The target is a transcriptional regulator from Candidatus Bathyarchaeota, possibly a single domain of it.

Target sequence: MVRRSVLDAVNHELRLIRYRLDDIEKTLNIFTPKPVAVQDTALLQLPDHLRCSYLMVASKGECDAVAVSNQTGRCRAIESNYLNQLSRMGWLLKRREGRRVLFRLAPH

Starting antibody Fv, with heavy (HC) and light (LC) chains each numbered sequentially: VH: QVQLVESGGGVVKPGGSLRVSCVVSGFTFSYYLMHWVRQAPGKGLEWVSSIAHNNAIINYAESVKGRFTISRDNAKNSLYLQMNSLRAEDTAVYYCARLTFSESAADWADPWGQGTLVTVSS VL: QAVVTQPPSVSGAPGQRVIISCTGSGSDIDAGTNVHWYQQLPGTAPKLLIYGNNKRASGVPDRFSGSKSGTSASLAITGLQAEDEADYYCQSWDDDDNPVFGGGTKLTVL

Backbone model:
């Protein structure tokens, strides 16, 4: 009972925040030049080559090393190595699908 | 200077609980994944648990799953390990360690704390 | 099964060369796996010695060197000195990206 009223209040606030974000996006009417990972400032401390691979996964959603390689132009073996390092560092989650290894962003 | 200081070790009976802590200084704690690694008397190093920089990713060794809980408080520069249902085989020195990275390589543990001894004994 | 094997002990006289092996079973040590080495002096915490297979940590003398080939990694110590008497651990990663330590090697300087 108390828990339901708190959830309703939180959901109301989340809806207002979403509305304000939508309004800002309409008002900008300009290109957004970079992927959105700005709430995690630790990302800025990653070495550039690892941050690049991380941002490709952020942009494409869950994908394998081939998909990242096609986007970055670095070879698949190099991207596979970087994505596994990011997984060990806790930035990505990985799962196996047959012979494929898929990577997605760790939750925040 | 970079420091990791463990505390909270002691003697506890089997089935008991204990919480060990690691307080860090000299670096930005919220950037780094942290490990707990233990060493039973006269034995080698055994990884226990890890926690990502933002609490989102947590992993446990199979031997401690369901009994141990890792946590962190980035505002207090503190890492914790809550150990429940303790067994004699959990007797060890417990070290915290930082997962460190560089431009050319990532994923090694440096630095390590000096450890805190947990003894599970009747 | 994530098992990394080291000899339990090695020994050498001052000035000699010793090698400590670190052998993975299955995929624990391969071309894509970084292997790290830690030195533990008696009564102290482990300290980083070699990282990224072959890179020396700050302050580590160049008589310490690391290498990796196939499913095996090696720590070589040349010009052996009394202060090198310690336990040495290699560390790799399992398939779930969790750290795996070797069993440790006790180095005795004769």
């Amino acid at each position: 009972m108390v828990r339901r009223s708190v959830l309703d209040a939180v959901n109301h606030e989340l809806r207002l925040i979403r509305y304000r974000l939508d309004d800002i996006e309409k008002t900008l009417n300009i290109f957004t030049p970079k992927p959105v990972a700005v709430q995690d400032t630790a990302l800025l401390q990653l070495p550039d080559h690892l941050r690049c691979s991380y941002l490709m996964v952020a942009s494409k959603g869950e994908c394998d090393a081939v998909a990242v390689s096609n986007q970055t132009g670095r070879c698949r073996a190099i991207e596979s190595n970087y994505l596994n390092q990011l997984s060990r560092m806790g930035w990505l989650l990985k799962r196996r699908e047959g012979r494929r290894v898929l990577f997605r962003l760790a939750p925040h | 200077q970079v420091q990791l200081v463990e505390s909270g070790g002691g003697v506890v009976k089997p089935g008991g609980s204990l919480r060990v802590s690691c307080v860090v200084s000299g670096f930005t704690f919220s950037y780094y994944l942290m490990h707990w690694v233990r060493q039973a008397p006269g034995k080698g190093l055994e990884w226990v648990s890890s926690i990502a920089h933002n609490n989102a990713i947590i992993n446990y060794a199979e031997s401690v799953k369901g009994r141990f809980t890792i946590s962190r408080d980035n505002a207090k520069n503190s890492l914790y390990l809550q150990m429940n249902s303790l067994r004699a085989e959990d007797t060890a020195v417990y070290y915290c360690a930082r997962l460190t990275f560089s431009e050319s390589a990532a994923d090694w543990a440096d630095p390590w704390g000096q450890g805190t001894l947990v003894t599970v004994s009747s | 099964q994530a098992v990394v094997t080291q000899p339990p002990s090695v020994s050498g006289a001052p000035g000699q060369r010793v090698i400590i092996s670190c052998t993975g079973s299955g995929s624990d040590i391969d071309a894509g796996t970084n292997v790290h080495w830690y030195q533990q002096l008696p009564g102290t915490a482990p300290k980083l010695l070699i990282y990224g297979n072959n890179k020396r940590a700050s302050g580590v003398p160049d008589r310490f060197s690391g290498s990796k080939s196939g499913t095996s990694a090696s720590l070589a110590i040349t010009g052996l000195q009394a202060e090198d008497e310690a336990d040495y651990y290699c560390q790799s990663w399992d398939d779930d990206d969790n750290p795996v330590f070797g069993g440790g090697t006790k180095l005795t300087v004769l």

All structures here are models, and every effect on binding is predicted from them rather than measured.

## Candidate 1

HC S30D, A52S and S102V: keep or toss, binding-wise? Ser30 (CDR-H1), Ala52 (CDR-H2) and Ser102 (CDR-H3) only graze target Ala42, Gly90 and Pro47, respectively.

Result: Toss; predicted binding worsens sharply. No reliable complex emerges. Such faint contacts don't explain the loss, and no single substitution can be blamed.

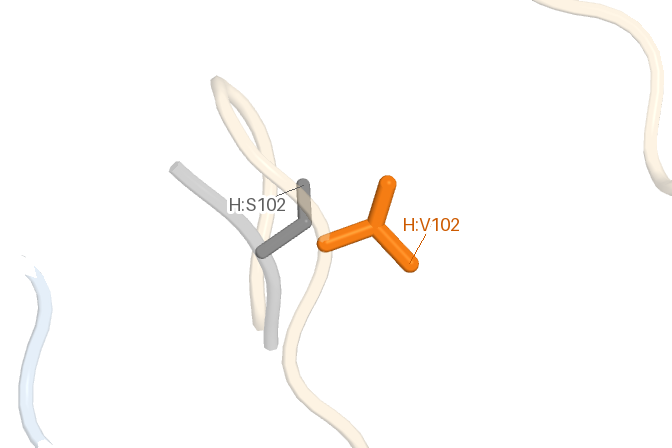
HC S102V on the earlier pose, old side chain gray and new orange, with no target residue (blue in these close-ups) near enough to draw. The close-ups each come from a single predicted structure, whose polar contacts are dashed; the discussion ignores those that don't recur across predictions.

## Candidate 2

Do HC Y31L, HC L99V and LC D96Y impair binding? Tyr31 packs against target Ala42 and Gln45, Leu99 rests on target Met89, and Asp96 forms a salt bridge with target Arg96.

Result: Yes, predicted binding is badly impaired. The model cannot place the antibody with confidence. Shrinking packing side chains and removing a charge pair could each contribute.

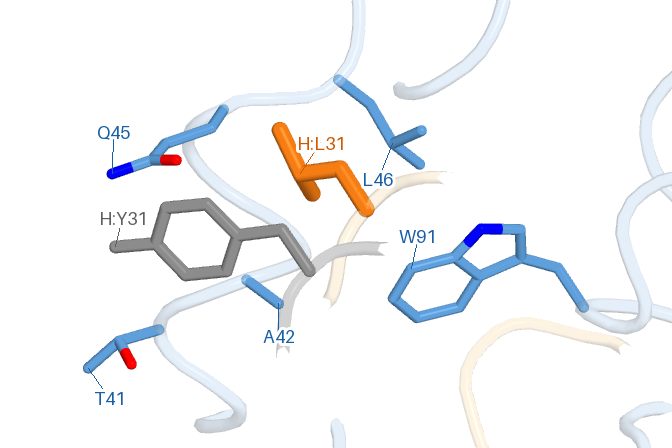
HC Y31L beside target Ala42, Gln45 and Trp91.

## Candidate 3

How does LC W93A bind compared with the template, our best design so far? This CDR-L3 tryptophan lies against Arg88 on a target helix.

Result: It is predicted to bind far more weakly, with no dependable pose. An aromatic ring offers arginine a broad, electron-rich face, which alanine's methyl group presumably cannot replace.

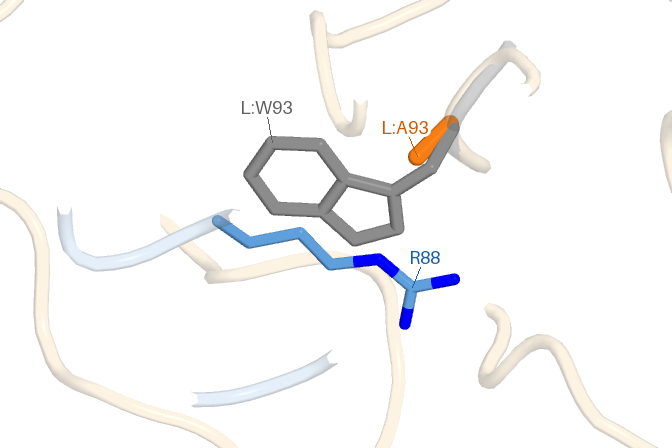
LC W93A on the earlier pose, with target Arg88.

## Candidate 4

HC A56G: keep or toss? Ala56 in CDR-H2 packs against Pro107 in the target's tail.

Result: Keep; predicted binding improves, and this becomes the template. Gly56 only brushes the proline, so the contacts don't account for the gain. Glycine's backbone freedom may help the loop settle.

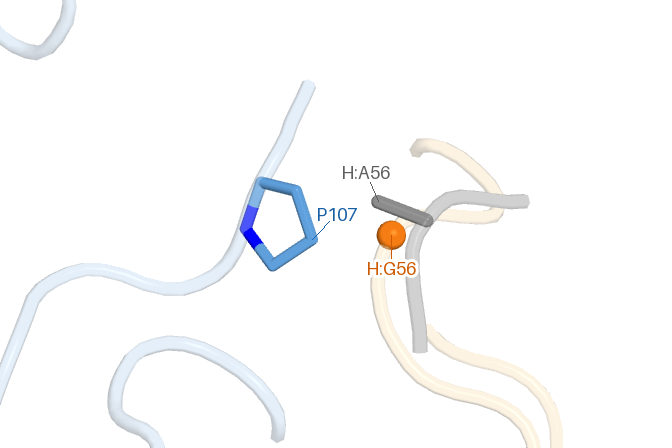
HC A56G near target Pro107, with the old binder laid onto the new pose.

## Candidate 5

Does HC N54H impair binding? Asn54, also in CDR-H2, lightly touches target Asp40, Pro107 and His108.

Result: Yes, predicted binding drops steeply. His54 packs against target His108, but the other light contacts disappear. The bulkier ring may fit poorly between these target loops.

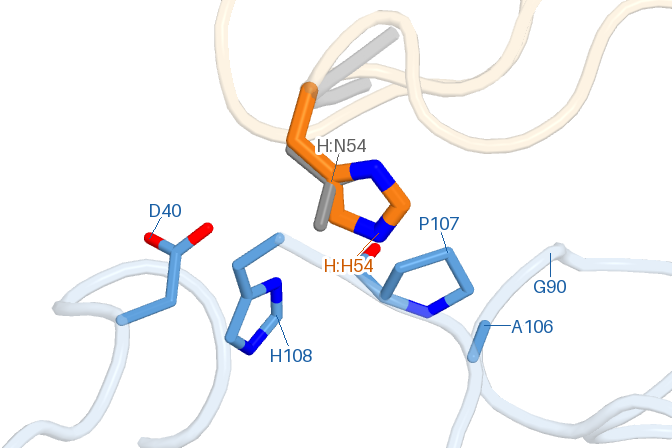
HC N54H among target Asp40, Pro107 and His108.

## Candidate 6

How does HC G56S bind compared with the template? Gly56 has only its glancing contact with target Pro107.

Result: It is predicted to bind more weakly. Yet Ser56 packs on the proline and hydrogen-bonds to its backbone, while HC Ala106 gains packing on target Gln85. Added contacts don't explain a loss; giving up glycine's flexibility might.

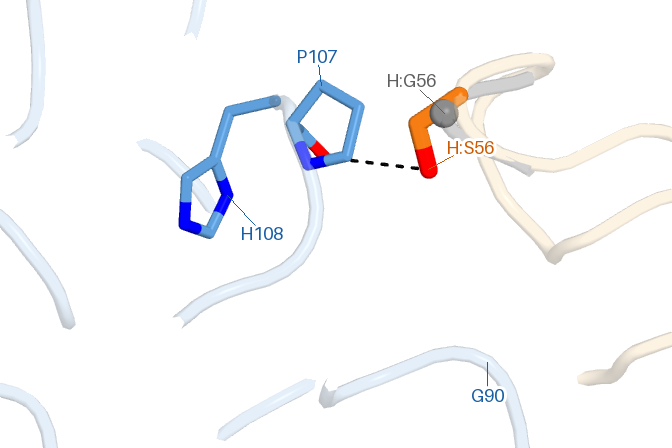
HC G56S near target Gly90, Pro107 and His108.

## Candidate 7

HC G56A with LC N34D and W93F: keep or toss? Gly56 skims target Pro107, Asn34 (CDR-L1) skims target Gln85 and Arg88, and Trp93 packs on that arginine.

Result: Toss; predicted binding is much worse, and the pose becomes uncertain. The starting design docked with Ala56, so suspicion falls on the LC pair, perhaps the smaller ring at 93.

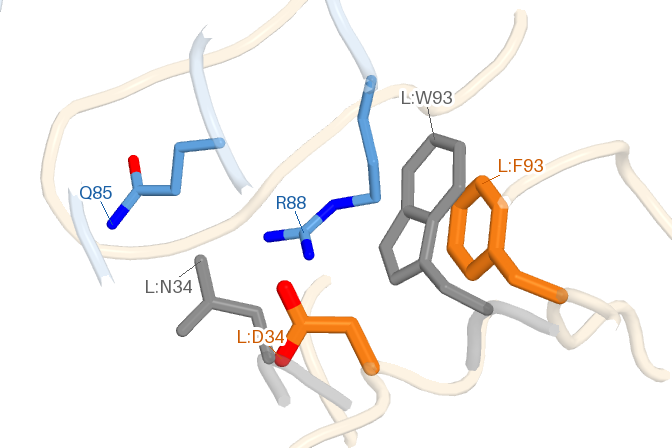
LC N34D and W93F beside target Gln85 and Arg88.

## Candidate 8

Does HC H53L impair binding? His53 in CDR-H2 hydrogen-bonds to target Asp40 and packs against target Ala42 and Trp91.

Result: Yes, severely, in the prediction. No convincing binding mode remains. Leucine can pack but has no side-chain hydrogen-bond donor, and this partly polar pocket probably needs both abilities.

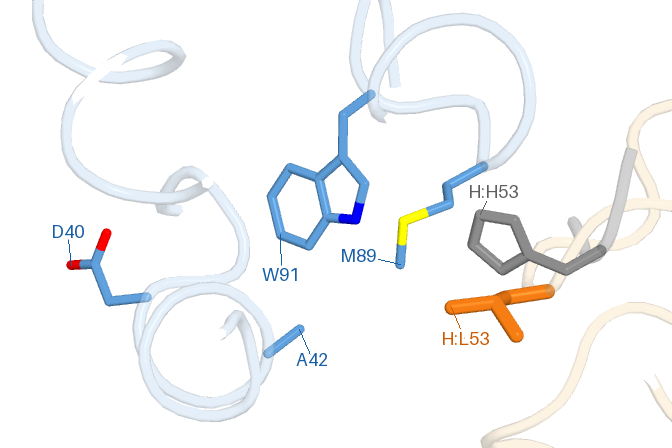
HC H53L with target Asp40, Ala42 and Trp91.

## Candidate 9

How does HC I57F bind compared with the template? Ile57 in CDR-H2 sits against target Gly90, Leu93 and Ala106.

Result: It is expected to bind far more weakly. Phe57 still meets target Gly90 and Leu93 but loses Ala106. A large, flat ring likely suits this patch less well than a compact, branched side chain.

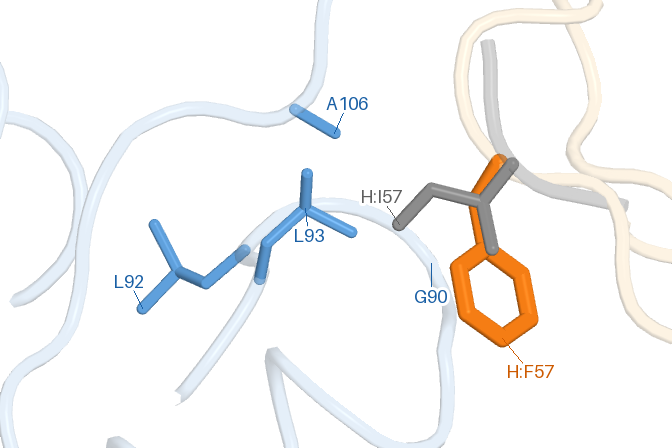
HC I57F against target Gly90, Leu93 and Ala106.

## Candidate 10

HC Y31N: keep or toss? The CDR-H1 tyrosine covers Ala42 and Gln45 on a target helix.

Result: Toss; predicted binding deteriorates greatly. The model finds no trustworthy placement. Asparagine is probably too short and polar to cover the same surface, a hint that the ring was also missed in candidate 2.

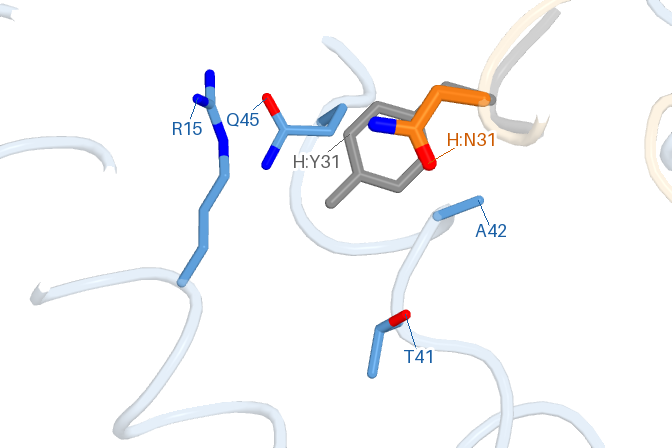
HC Y31N on the earlier pose, near target Ala42 and Gln45.

## Candidate 11

Do HC I57V, HC A106S and LC D97N impair binding? Ile57 packs on target Gly90, Leu93 and Ala106, while HC Ala106 grazes target Leu50, Gln85 and Met89. Asp97 hydrogen-bonds to target Ser87, packs on Arg88 and forms salt bridges with Arg88 and Lys94.

Result: No, predicted binding improves, and all three enter the template. Val57 keeps target Gly90 and Leu93, and Ser106 hydrogen-bonds to target Gln85. Asn97 gives up the salt bridges but hydrogen-bonds to target Asn84, Ser87 and Arg88, and LC Asp95 gains a salt bridge with target Arg96.

An amide both donates and accepts hydrogen bonds, which may suit this polar helix, though the credit cannot be divided.

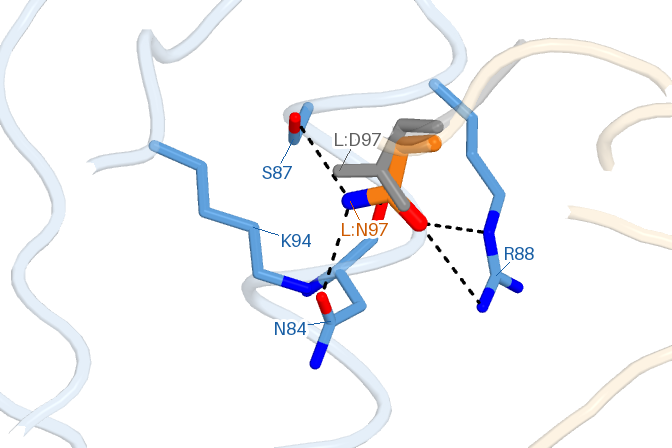
LC D97N with target Asn84, Ser87, Arg88 and Lys94.

## Candidate 12

How does HC G56Y bind compared with the template? Gly56 still makes only slight contact with target Pro107.

Result: It is predicted to bind about as well, so the template keeps glycine. Tyr56 packs against target Pro107 and His108. There is evidently room for a ring, whose extra packing may offset the lost flexibility.

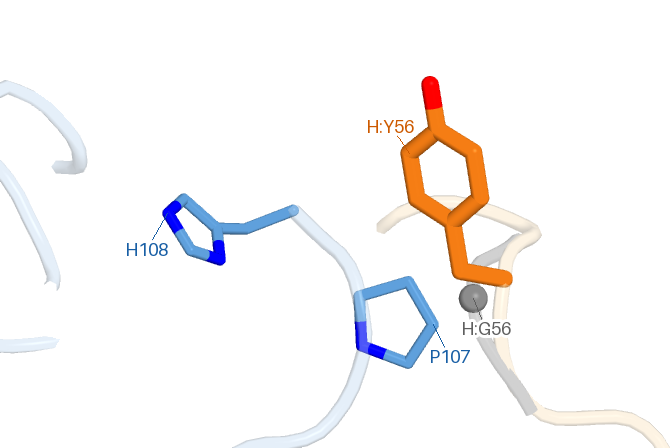
HC G56Y beside target Pro107 and His108.

## Candidate 13

HC L99T and LC N34W: keep or toss? Leu99 in CDR-H3 packs on target Met89, and Asn34 sits at the edge of target Arg88.

Result: Toss; predicted binding falls a long way, leaving no credible complex. Threonine may serve the greasy methionine poorly, or tryptophan may crowd the arginine.

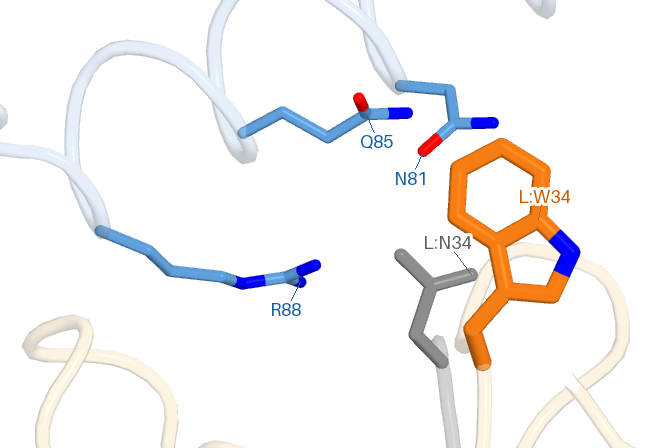
LC N34W on the earlier pose, near target Asn81, Gln85 and Arg88.

## Candidate 14

Do HC L99R, HC S106V and LC G32A impair binding? Leu99 contacts target Met89, Ser106 hydrogen-bonds to target Gln85, and Gly32 (CDR-L1) brushes target Asn81 and Arg88.

Result: Yes, predicted binding suffers heavily, and docking is unreliable. A positive charge beside target Met89 and Arg88 is a plausible cause, as is losing the serine hydroxyl.

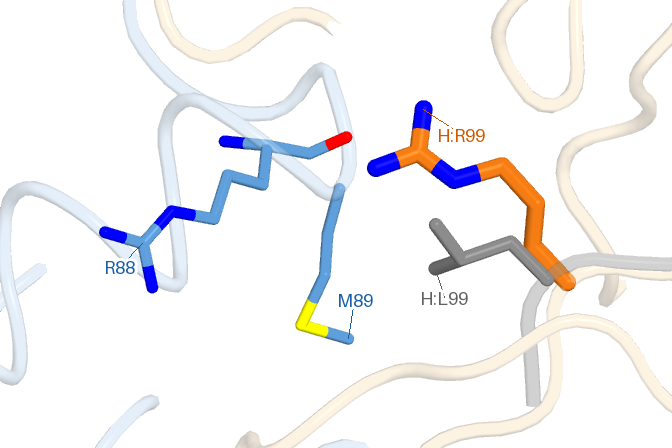
HC L99R on the earlier pose, with target Arg88 and Met89.

## Candidate 15

How does the variant with HC V57F, HC D107M and LC N34S compare with the template? Val57 packs on target Gly90 and Leu93. Asp107 (CDR-H3) packs and forms a salt bridge with target Arg88, which Asn34 grazes.

Result: It is predicted to bind much more weakly, without a settled pose. Phe57 already hurt on its own, and removing the arginine's charge partner may compound that.

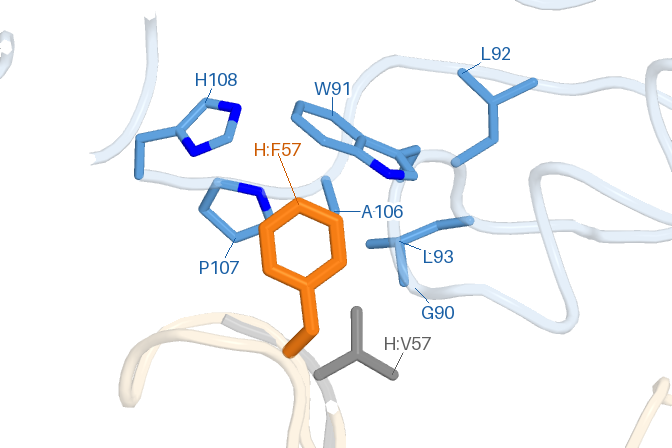
HC V57F near target Gly90, Leu93 and Ala106.

## Candidate 16

HC A52S and A109L: keep or toss? Ala52 just reaches target Gly90, while Ala109 in CDR-H3 has no steady contact with the target.

Result: Keep; predicted binding improves, and both join the template. Ser52 grazes target Met89 and Gly90, and Leu109 stays off the interface. Elsewhere, HC Glu103 now hydrogen-bonds to target His49, including its backbone, and packs on Tyr82.

The effect looks indirect, perhaps a repositioned CDR-H3, and either substitution could be responsible. It also suggests that A52S alone did not sink candidate 1.

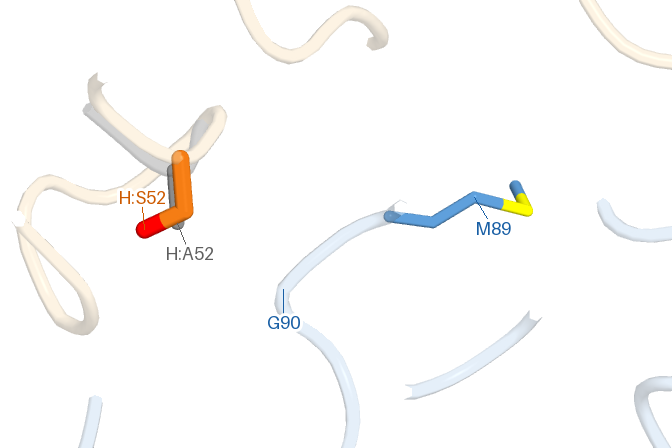
HC A52S beside target Met89 and Gly90.

## Candidate 17

Do HC H53I and L99E impair binding? His53 hydrogen-bonds to target Asp40 and packs on it, Ala42 and Trp91. Leu99 leans on target Met89.

Result: Yes, predicted binding is greatly impaired, with no well-defined complex. Isoleucine, like leucine earlier, cannot supply the hydrogen bond, and glutamate probably brings an unwelcome charge to a nonpolar contact.

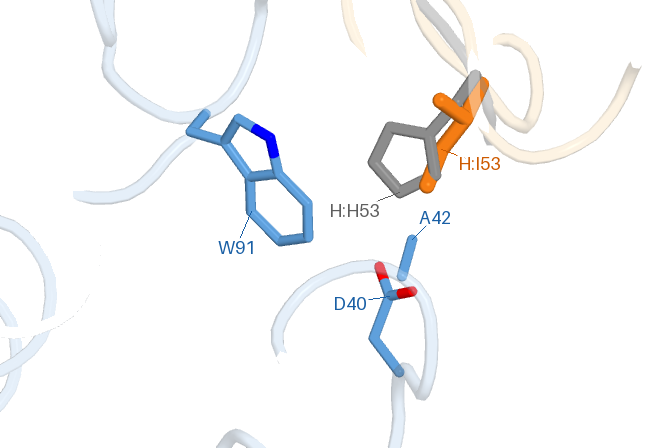
HC H53I on the earlier pose, with target Asp40, Ala42 and Trp91.

## Candidate 18

How does the variant with HC N54M, HC F101M and LC N97S compare with the template? Asn54 packs on target His108, and Phe101 (CDR-H3) on target Pro47 and Met89. Asn97 hydrogen-bonds to target Asn84, Ser87 and Arg88.

Result: It is predicted to bind far more weakly. Met101 keeps its partners and adds target Leu46, but Met54 scarcely reaches His108, and Ser97 hydrogen-bonds only to Ser87.

HC Ala105 gains packing on target Tyr82, while HC His53 loses packing on target Asp40 and Ala42, and HC Ser102 loses its backbone hydrogen bond to target Gln85. These scattered losses likely outweigh the gains.

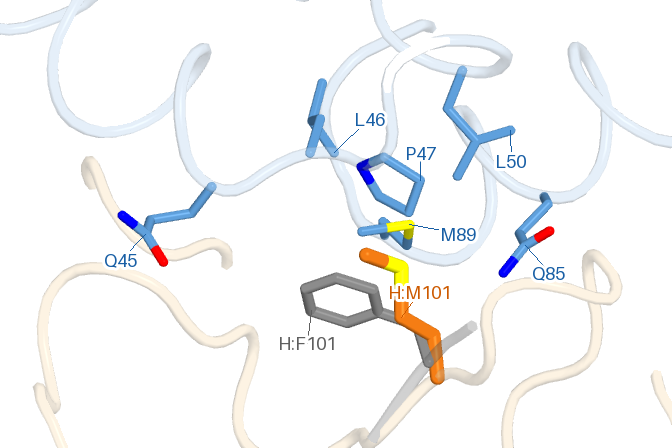
HC F101M among target Leu46, Pro47 and Met89.

## What this target wants

The best design is candidate 16, predicted to bind far better than the start. It carries HC A52S, A56G, I57V, A106S and A109L, plus LC D97N.

Final sequence: VH: QVQLVESGGGVVKPGGSLRVSCVVSGFTFSYYLMHWVRQAPGKGLEWVSSISHNNGVINYAESVKGRFTISRDNAKNSLYLQMNSLRAEDTAVYYCARLTFSESASDWLDPWGQGTLVTVSS VL: QAVVTQPPSVSGAPGQRVIISCTGSGSDIDAGTNVHWYQQLPGTAPKLLIYGNNKRASGVPDRFSGSKSGTSASLAITGLQAEDEADYYCQSWDDDNNPVFGGGTKLTVL

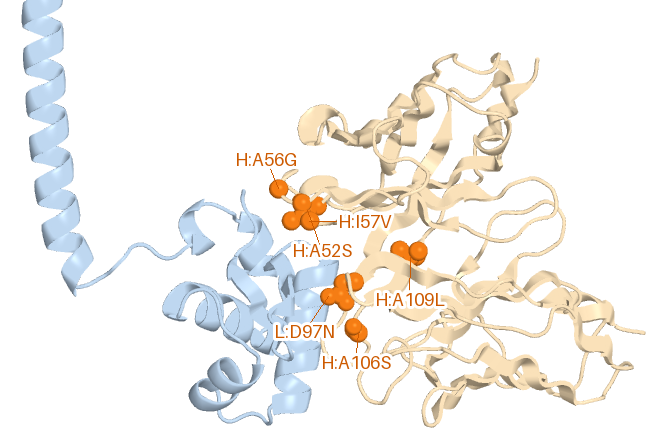
The final complex, target pale blue and binder pale orange, with side chains that differ from the start as orange spheres.

The predictions favor surrounding target Arg88 with tryptophan at LC 93, an acid at HC 107 and hydrogen-bonding side chains at LC 97 (asparagine) and HC 106 (serine). Nearby, LC Asp95 pairs with target Arg96, and HC Glu103 bonds to target His49.

Target Met89 is best met by nonpolar residues: HC Leu33, Leu99 and Phe101. Every candidate replacing Leu99 fares badly in the models, though always alongside other substitutions.

Single substitutions give firmer support to tyrosine at HC 31, histidine at HC 53 for target Asp40 and Trp91, and asparagine at HC 54. HC 57 prefers a compact, branched side chain against target Gly90 and Leu93, and HC 56 does best with glycine or tyrosine.

The predictions argue against stripping the rings from HC 31 or LC 93, making HC 53 aliphatic, or putting histidine at HC 54 or phenylalanine at HC 57. They also caution against assuming that an added contact will improve predicted binding.